# Mutating a nanobody against an actinomycete HEAT repeat protein

The target is a HEAT repeat domain-containing protein from Actinomycetes, and the sequence used here may be just one domain of it. The binder is a 125-residue nanobody. Every structure and outcome below is computed by modelling the interface, and none is measured.

Target sequence: MERLANLAAPLAAPGLGEVLCSIIERDISGLNTEDLVEILGDIGASEAAGSIFRMLQRRIAFDKPAYWLAQKSILALSEFGTEEADEYLRDMTRSDWPDPVRWHAAVALCVEDDLGFDEDRMLGHS

Starting nanobody: QVQLQESGGGLVQAGGSLRLSCAASGRTGTIRASGWFRKAPGKEREFVAAIKLLSGKIYYADSVKGRFAFSRDNAKNTVYLQMNSLKPEDTAVYYCVARSSGGGPIRGENHFSYWGQGTQVTVSS

Structure prediction before any mutation:
């Protein structure tokens, strides 16, 4: 499905972001969700912010220890540059989330120092 | 994806004032920090001032603190540097800078991906 989305991206078809949002929300088996999220960021499909956030909530327990899906989700949300996307990023800095995710979200918002986050502590490096 | 255009540079006598402007265009909603660096002949490029746009926190180099004032107009996607009590050592090319996401010290030039073309400020004694 991500390859189908790649084929559709050069066409700049209206509604591509809506199609990819539907795919992400349905948890369709066999798709590389990291690639789909990356495409959503690249095309500026800011309507996907909620879909990405909900998808990440469902999958975060399986994203450890590297949290690659979270990192790409954070990058996409940051690339949207909207108030809604930034609200999701701020939520991801809260203690409900794993420390590495909190670190990456805070860095994406450029508030890691304001929150008192230490990179080594948040990423588990010592 | 982001373009920066400086204006407001020029020649001024010591003790005078100038106001620099930097207008951003493109995907401006992705900008997280904006600021100014300067390059004087024979010197390394140096940090002048920056703002973290989401927190509003402003940072100044010690050499300009109390003389320069950073401000912004979000509706125009423009930041300003009011430079008062100018000294000959303030003579430099001033560069507007911006970054989207990513970590790193706000004072480090390597942490800014977008750079304007620069505007010359010359302070005569």
């Amino acid at each position: 499905m991500e390859r189908l989305a790649n084929l559709a991206a050069p066409l700049a078809a209206p509604g591509l972001g809506e199609v990819l949002c539907s795919i992400i929300e349905r948890d369709i088996s066999g798709l590389n969700t990291e690639d789909l999220v990356e495409i959503l960021g690249d095309i500026g499909a800011s309507e996907a912010a909620g879909s990405i956030f909900r998808m990440l909530q469902r999958r975060i327990a399986f994203d450890k220890p590297a949290y690659w899906l979270a990192q790409k989700s954070i990058l996409a949300l940051s690339e949207f540059g909207t108030e809604e996307a930034d609200e999701y990023l701020r939520d991801m800095t809260r203690s409900d989330w794993p420390d590495p995710v909190r670190w990456h979200a805070a860095v994406a918002l450029c508030v890691e120092d304001d929150l008192g986050f230490d990179e080594d502590r948040m990423l588990g490096h010592s | 994806q982001v373009q920066l255009q400086e204006s407001g540079g020029g020649l001024v006598q010591a003790g005078g004032s100038l106001r620099l402007s930097c207008a951003a265009s493109g995907r401006t909603g992705t900008i997280r920090a904006s600021g100014w660096f300067r390059k004087a002949p024979g010197k390394e490029r140096e940090f002048v001032a920056a703002i973290k746009l989401l927190s509003g926190k402003i940072y100044y180099a010690d050499s300009v603190k109390g003389r320069f004032a950073f401000s912004r107009d979000n509706a125009k996607n423009t930041v300003y540097l009011q430079m008062n009590s100018l000294k000959p050592e303030d003579t430099a090319v001033y560069y507007c800078v911006a970054r989207s996401s990513g970590g790193g010290p706000i004072r480090g030039e390597n942490h800014f991906s977008y750079w304007g073309q620069g505007t010359q400020v010359t302070v005569s004694s």

Residues are numbered sequentially along each chain, without an antibody numbering scheme.

The site is mostly helical. One side comprises the target's Ser78 to Gly81, along with Asp86, Leu89 and Arg90. The other runs from a largely nonpolar stretch, Val107 to Val111, into the acidic Glu112, Asp113 and Asp114. Gly81 and Cys110 lie in loops. The nanobody meets this surface with all three binding loops, CDR1 to CDR3, and its starting sequence is the first running best.

## 1. Valine in place of Arg27

The binder's Arg27, in CDR1, hydrogen-bonds to the backbone of target Glu79. Grafting valine onto the running best here is predicted to loosen its grip on the target.

The variant has no reliable docked structure, so its contacts are unknown. Valine is short and has no side-chain donor, which suggests that the lost bond matters. The mutation is dropped.

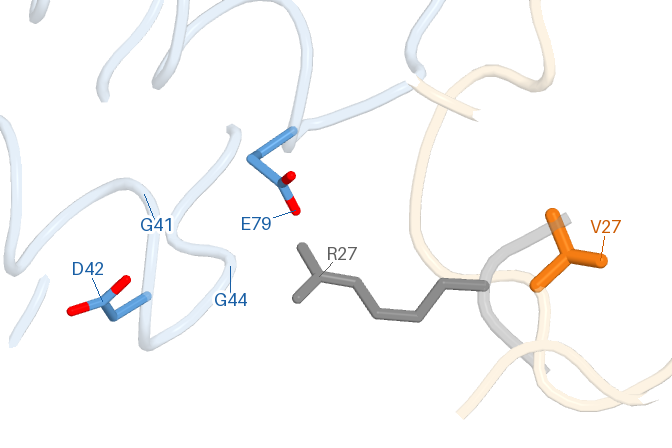
Valine in place of Arg27, overlaid on the earlier pose near target Asp42 and Glu79, with the old side chain gray, the new one orange and target residues blue. Throughout, dashed lines are the polar contacts of just the one model drawn; the discussion ignores those that don't recur across predictions.

## 2. Binder positions 54, 99 and 102

This trial puts tyrosine in place of Leu54 in CDR2, with lysine in place of Arg99 and proline in place of Gly102 in CDR3. Leu54 rests against target Leu109, Arg99 grazes target Cys110, and Gly102 grazes target Val107 and Ala108. Predicted binding strength for the variant is lower than for the running best.

Its placement on the target is uncertain. A rigid ring might crowd position 54, or proline might restrict CDR3, but the three effects cannot be separated. The set is discarded.

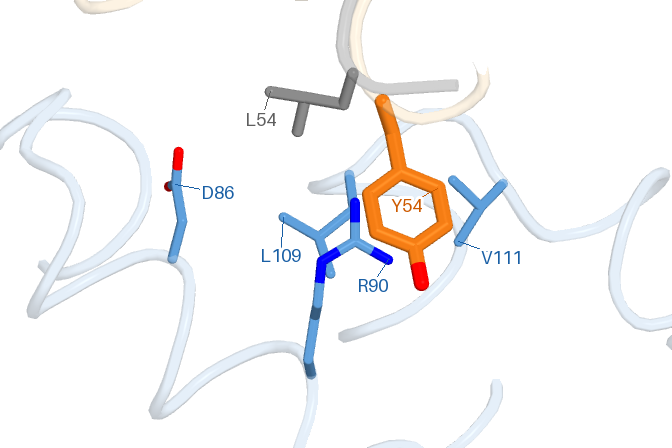
Tyrosine in place of Leu54, overlaid on the earlier pose near target Arg90, Leu109 and Val111.

## 3. Tyrosine in place of Gly29

The binder's Gly29, in CDR1, lies in light contact with target Gly81. When tyrosine is introduced into the running best, modelled binding is weakened.

No dependable pose emerges. Glycine allows close approach and unusual backbone angles, and a large ring may forfeit either. Gly29 stays.

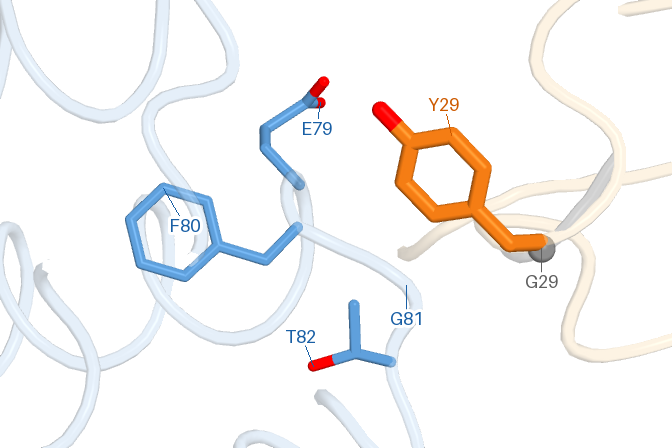
Tyrosine in place of Gly29, overlaid on the earlier pose beside target Glu79 to Thr82.

## 4. Isoleucine in place of Arg32

The binder's Arg32, in CDR1, forms a salt bridge with target Asp86 and lies against Leu109. It also hydrogen-bonds to the target's Ser78 side chain and to the backbones of Ser78 and Ala108. The computed outcome of isoleucine for engagement of the target is a loss.

The model cannot place this variant with confidence. Isoleucine could supply nonpolar contact, but it lacks the charge and donors that probably let arginine link both sides of the site. It is not kept.

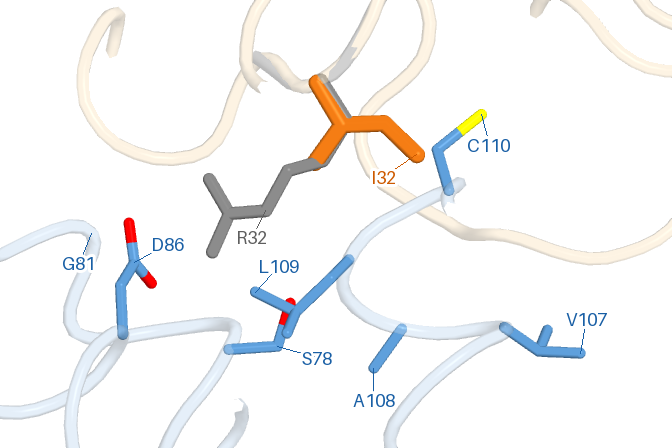
Isoleucine in place of Arg32, overlaid on the earlier pose among target Ser78, Asp86, Ala108 and Leu109.

## 5. Lysine in place of Ser55

The binder's Ser55, in CDR2, hydrogen-bonds to target Asp114. For the binder carrying lysine, predicted association is disfavored relative to the running best.

The docking is unresolved. Although lysine complements aspartate in charge, it may be too long for a gap that serine spans, or be repelled by nearby target Arg90. Ser55 remains.

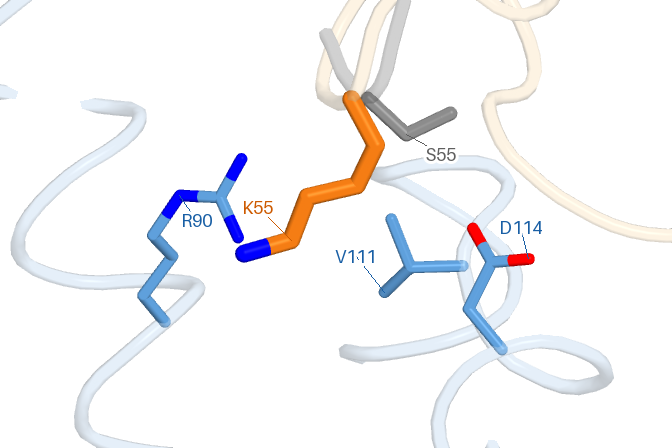
Lysine in place of Ser55, overlaid on the earlier pose near target Arg90, Val111 and Asp114.

## 6. Threonine in place of Arg32

Threonine offers a small polar group where the binder's Arg32 reaches target Ser78, Asp86, Ala108 and Leu109. The mutation probably impairs binding, according to the prediction.

Again there is no trustworthy pose. One hydroxyl on a short, neutral side chain seems unable to stand in for arginine's spread of bonds. The running best is unchanged.

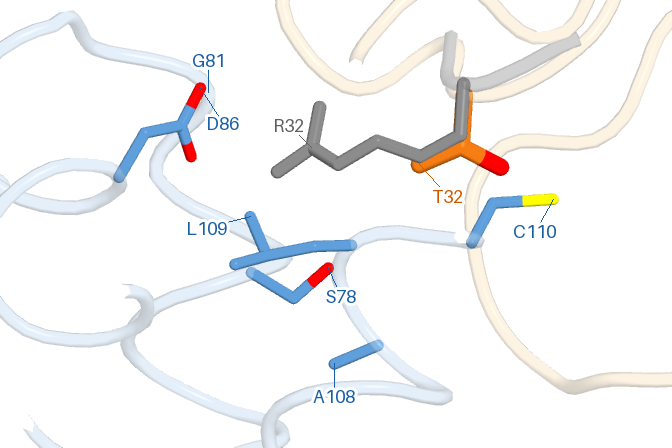
Threonine in place of Arg32, overlaid on the earlier pose among target Ser78, Asp86 and Ala108.

## 7. Leucine in place of Arg32

Leucine resembles the nonpolar stem of the binder's Arg32, which lies against target Leu109 while bonding to Ser78, Asp86 and Ala108. Grafting it onto the running best is expected to loosen the grip on the target.

This complex is also poorly defined. Taken with isoleucine and threonine, the result suggests that the position needs arginine's reach and charged tip. Arg32 is retained.

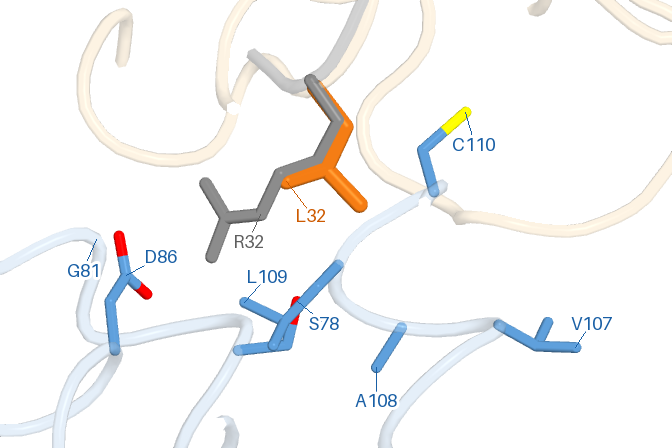
Leucine in place of Arg32, overlaid on the earlier pose among target Asp86, Ala108 and Leu109.

## 8. Threonine in place of Gly29

Threonine adds a modest, branched side chain where the binder's Gly29 brushes target Gly81. Computed binding strength seems lower than for the running best.

The model settles on no clear arrangement. Since threonine and tyrosine both fare worse, the loop may depend on glycine's backbone freedom as much as on its size. The mutation is set aside.

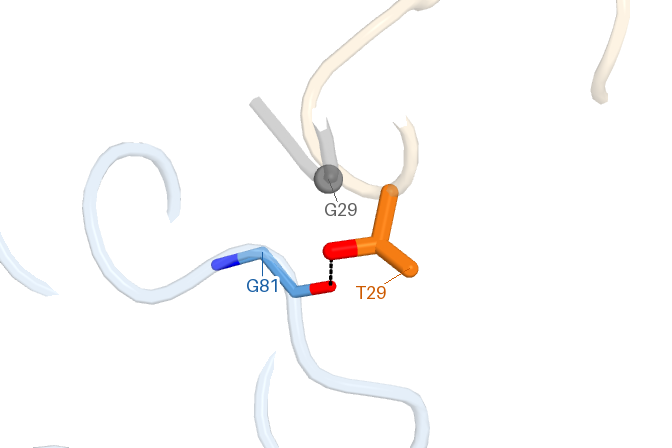
Threonine in place of Gly29, with target Gly81.

## 9. Serine in place of Arg27

Serine brings a short hydrogen-bonding group where the binder's Arg27 bonds to the backbone of target Glu79. When it is introduced, predicted binding is weakened.

No reliable contacts can be read from the variant. Serine and valine both lack length and positive charge, either of which may count near the acidic Glu79. Arg27 stays.

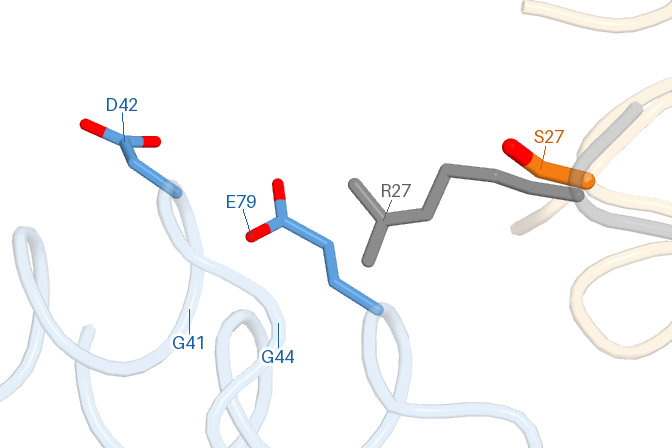
Serine in place of Arg27, with target Asp42 and Glu79.

## 10. Methionine in place of Ser34

The binder's Ser34, in CDR1, makes no consistent contact with the target. The predicted outcome of methionine for engagement is an improvement.

Methionine also stays clear of the target, and the binder's Arg32 loses both hydrogen bonds to target Ser78, so the contacts do not explain the gain. Better packing within the nanobody is one possibility. This variant becomes the running best.

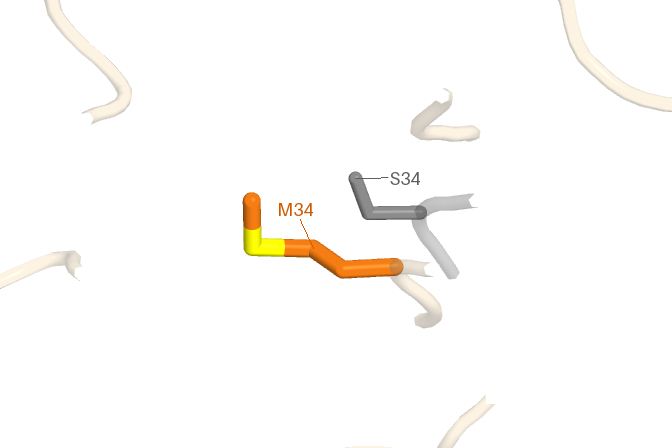
Methionine in place of Ser34, with no target residue close enough to be drawn.

## 11. Binder positions 99, 101 and 104

CDR3 receives lysine in place of Arg99, glycine in place of Ser101 and serine in place of Gly104. Arg99 grazes target Cys110, Ser101 sits against target Ala108, and Gly104 brushes target Glu112. For the binder carrying all three, modelled association is strongly favored over the running best.

Ser104 hydrogen-bonds to the backbones of target Cys110 and Asp113, engages Glu112 through both its backbone and its side chain, and rests against Asp113. Lys99 still grazes Cys110, while Gly101 lightly meets target Val107, Ala108 and Cys110.

Elsewhere, the binder's Gly103 gains a backbone-to-backbone bond with target Val107, and Arg32 recovers its bond to the target's Ser78 side chain. The binder's Lys52 leaves target Cys110's packing surface and moves its salt bridge from Asp113 to Asp114.

A small hydroxyl suits this cluster of acceptors, and glycine may help the loop settle, but no mutation can be credited alone. All three are carried forward, including the Lys99 that was part of the discarded set in trial 2.

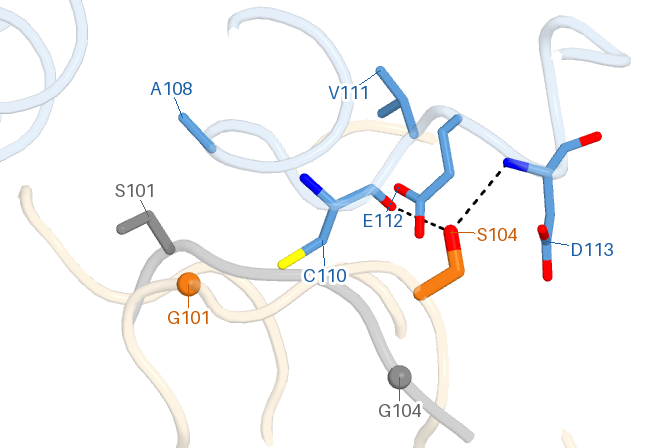
Serine in place of Gly104 and glycine in place of Ser101, with the old binder overlaid on the new pose near target Ala108, Cys110, Glu112 and Asp113.

## 12. Binder positions 30, 103 and 112

The mutations are serine in place of Thr30 in CDR1, with serine in place of Gly103 and tyrosine in place of Phe112 in CDR3. Thr30 lightly contacts target Ser78, Glu79 and Gly81, Gly103 bonds to the backbone of target Val107, and Phe112 has no lasting target contact. Together they are predicted to impair binding greatly.

Ser30 no longer reaches Glu79, and Tyr112 stays off the target. Ser103 only grazes target Glu112, and the Val107 bond passes to the binder's Gly102. The binder's Ser104 loses its bond to target Cys110, and its Lys57 loses packing and a salt bridge with target Asp114, although Lys52 regains a bridge to Asp113.

A side chain at position 103 may push CDR3 out of register, but this trial does not isolate it. None of the three is kept.

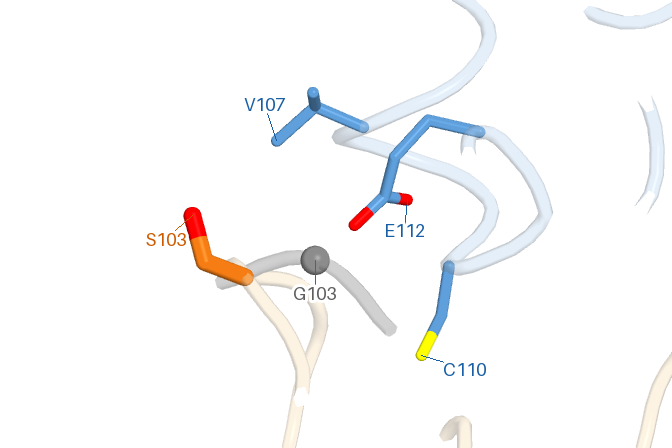
Serine in place of Gly103, with target Val107, Cys110 and Glu112.

## 13. Binder positions 29, 54 and 55

This trial combines arginine in place of Gly29, tryptophan in place of Leu54 and glycine in place of Ser55. In the running best, Gly29 brushes target Gly81 and Asp86, Leu54 rests against target Leu109, and Ser55 just reaches target Asp114. Grafting the set onto it is predicted to loosen its grip sharply.

Arg29 presses against Gly81, and Trp54 trades Leu109 for target Arg90 and Val111. Gly55 falls out of contact, and the binder's Lys57 loses its packing and salt bridge with Asp114. The bulky ring may displace CDR2, but replacing Gly29 or Ser55 was also unfavorable in earlier trials, so the cause is uncertain. The set is dropped.

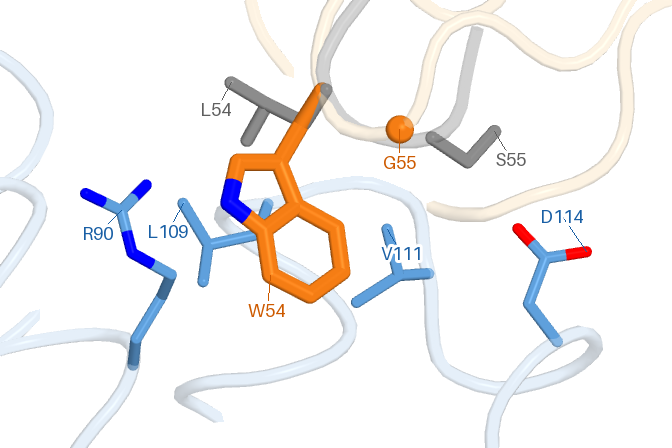
Tryptophan in place of Leu54 and glycine in place of Ser55, with target Arg90, Leu109, Val111 and Asp114.

## 14. Methionine in place of Lys99

The binder's Lys99, in CDR3, makes only glancing contact with target Cys110. Expected binding strength for the methionine variant is far lower than for the running best.

The variant cannot be docked reliably, and so light a contact does not explain so large an effect. Methionine is similar in length but neutral. The positive charge shared by lysine and the original arginine may support the loop's shape or complement the acidic target. Lys99 stays.

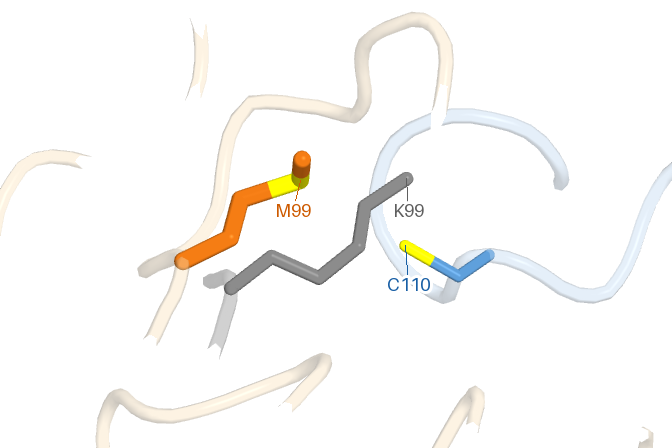
Methionine in place of Lys99, with target Cys110.

## 15. Methionine in place of Leu54

The binder's Leu54, in CDR2, lies against target Leu109. When methionine is introduced into the running best, predicted binding is improved.

Met54 keeps the Leu109 contact, extends to target Arg90 and forms a backbone hydrogen bond with it. The binder's Thr30 also settles against target Glu79. A flexible, unbranched side chain can probably span Leu109 and Arg90, whereas tryptophan reached Arg90 but left Leu109. The mutation is kept.

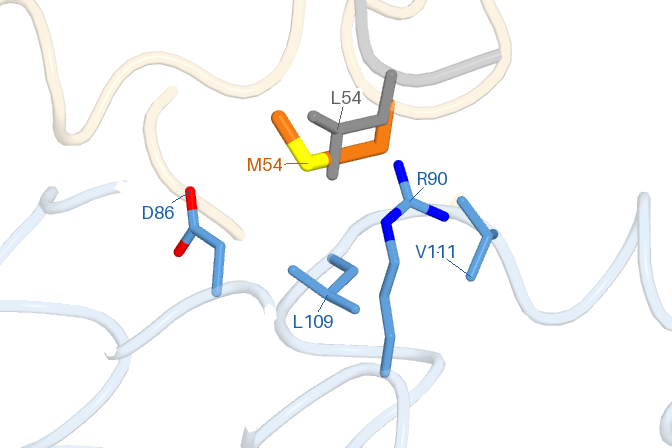
Methionine in place of Leu54, with target Asp86, Arg90, Leu109 and Val111.

## The resulting design

The overall best is the design from trial 15, which differs from the start by Met34, Met54, Lys99, Gly101 and Ser104. It is predicted to bind far better than the starting nanobody, and its interface is modelled with confidence.

Final nanobody: QVQLQESGGGLVQAGGSLRLSCAASGRTGTIRAMGWFRKAPGKEREFVAAIKLMSGKIYYADSVKGRFAFSRDNAKNTVYLQMNSLKPEDTAVYYCVAKSGGGSPIRGENHFSYWGQGTQVTVSS

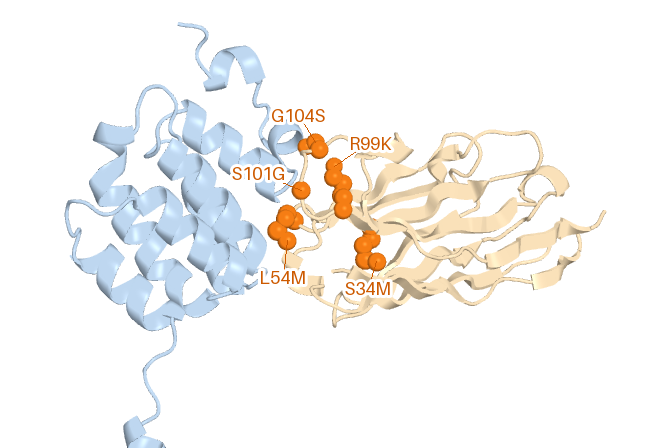
The whole final complex, with the target pale blue, the binder pale orange and the side chains that differ from the start as orange spheres.

## What this target wants from a binder

In CDR1, the predictions favor long, positive side chains at positions 27 and 32. Arg27 bonds to the backbone of target Glu79, beside which the binder's Thr30 rests. Arg32 ties together target Ser78, Asp86 and Ala108 while lying against Leu109 and Cys110. Methionine is favored at binder position 34, apparently through an indirect effect.

In CDR2, they favor a flexible nonpolar residue at position 54, spanning target Arg90 and Leu109. Target Asp114 is held by salt bridges from the binder's Lys52 and Lys57 and a hydrogen bond from its Ser55.

In CDR3, they favor a positive charge at position 99, followed by small residues. Gly103 pairs with the backbone of target Val107, and Ser104 bonds to target Cys110, Glu112 and Asp113. The support for Gly101, Gly103 and Ser104 comes from combined mutations only.

The predictions argue against shorter, neutral residues at binder positions 27 and 32, replacing Gly29, lysine at 55 and removing the charge at 99. Aromatic rings at 54 and serine at 103 also look unfavorable, though neither was tried alone.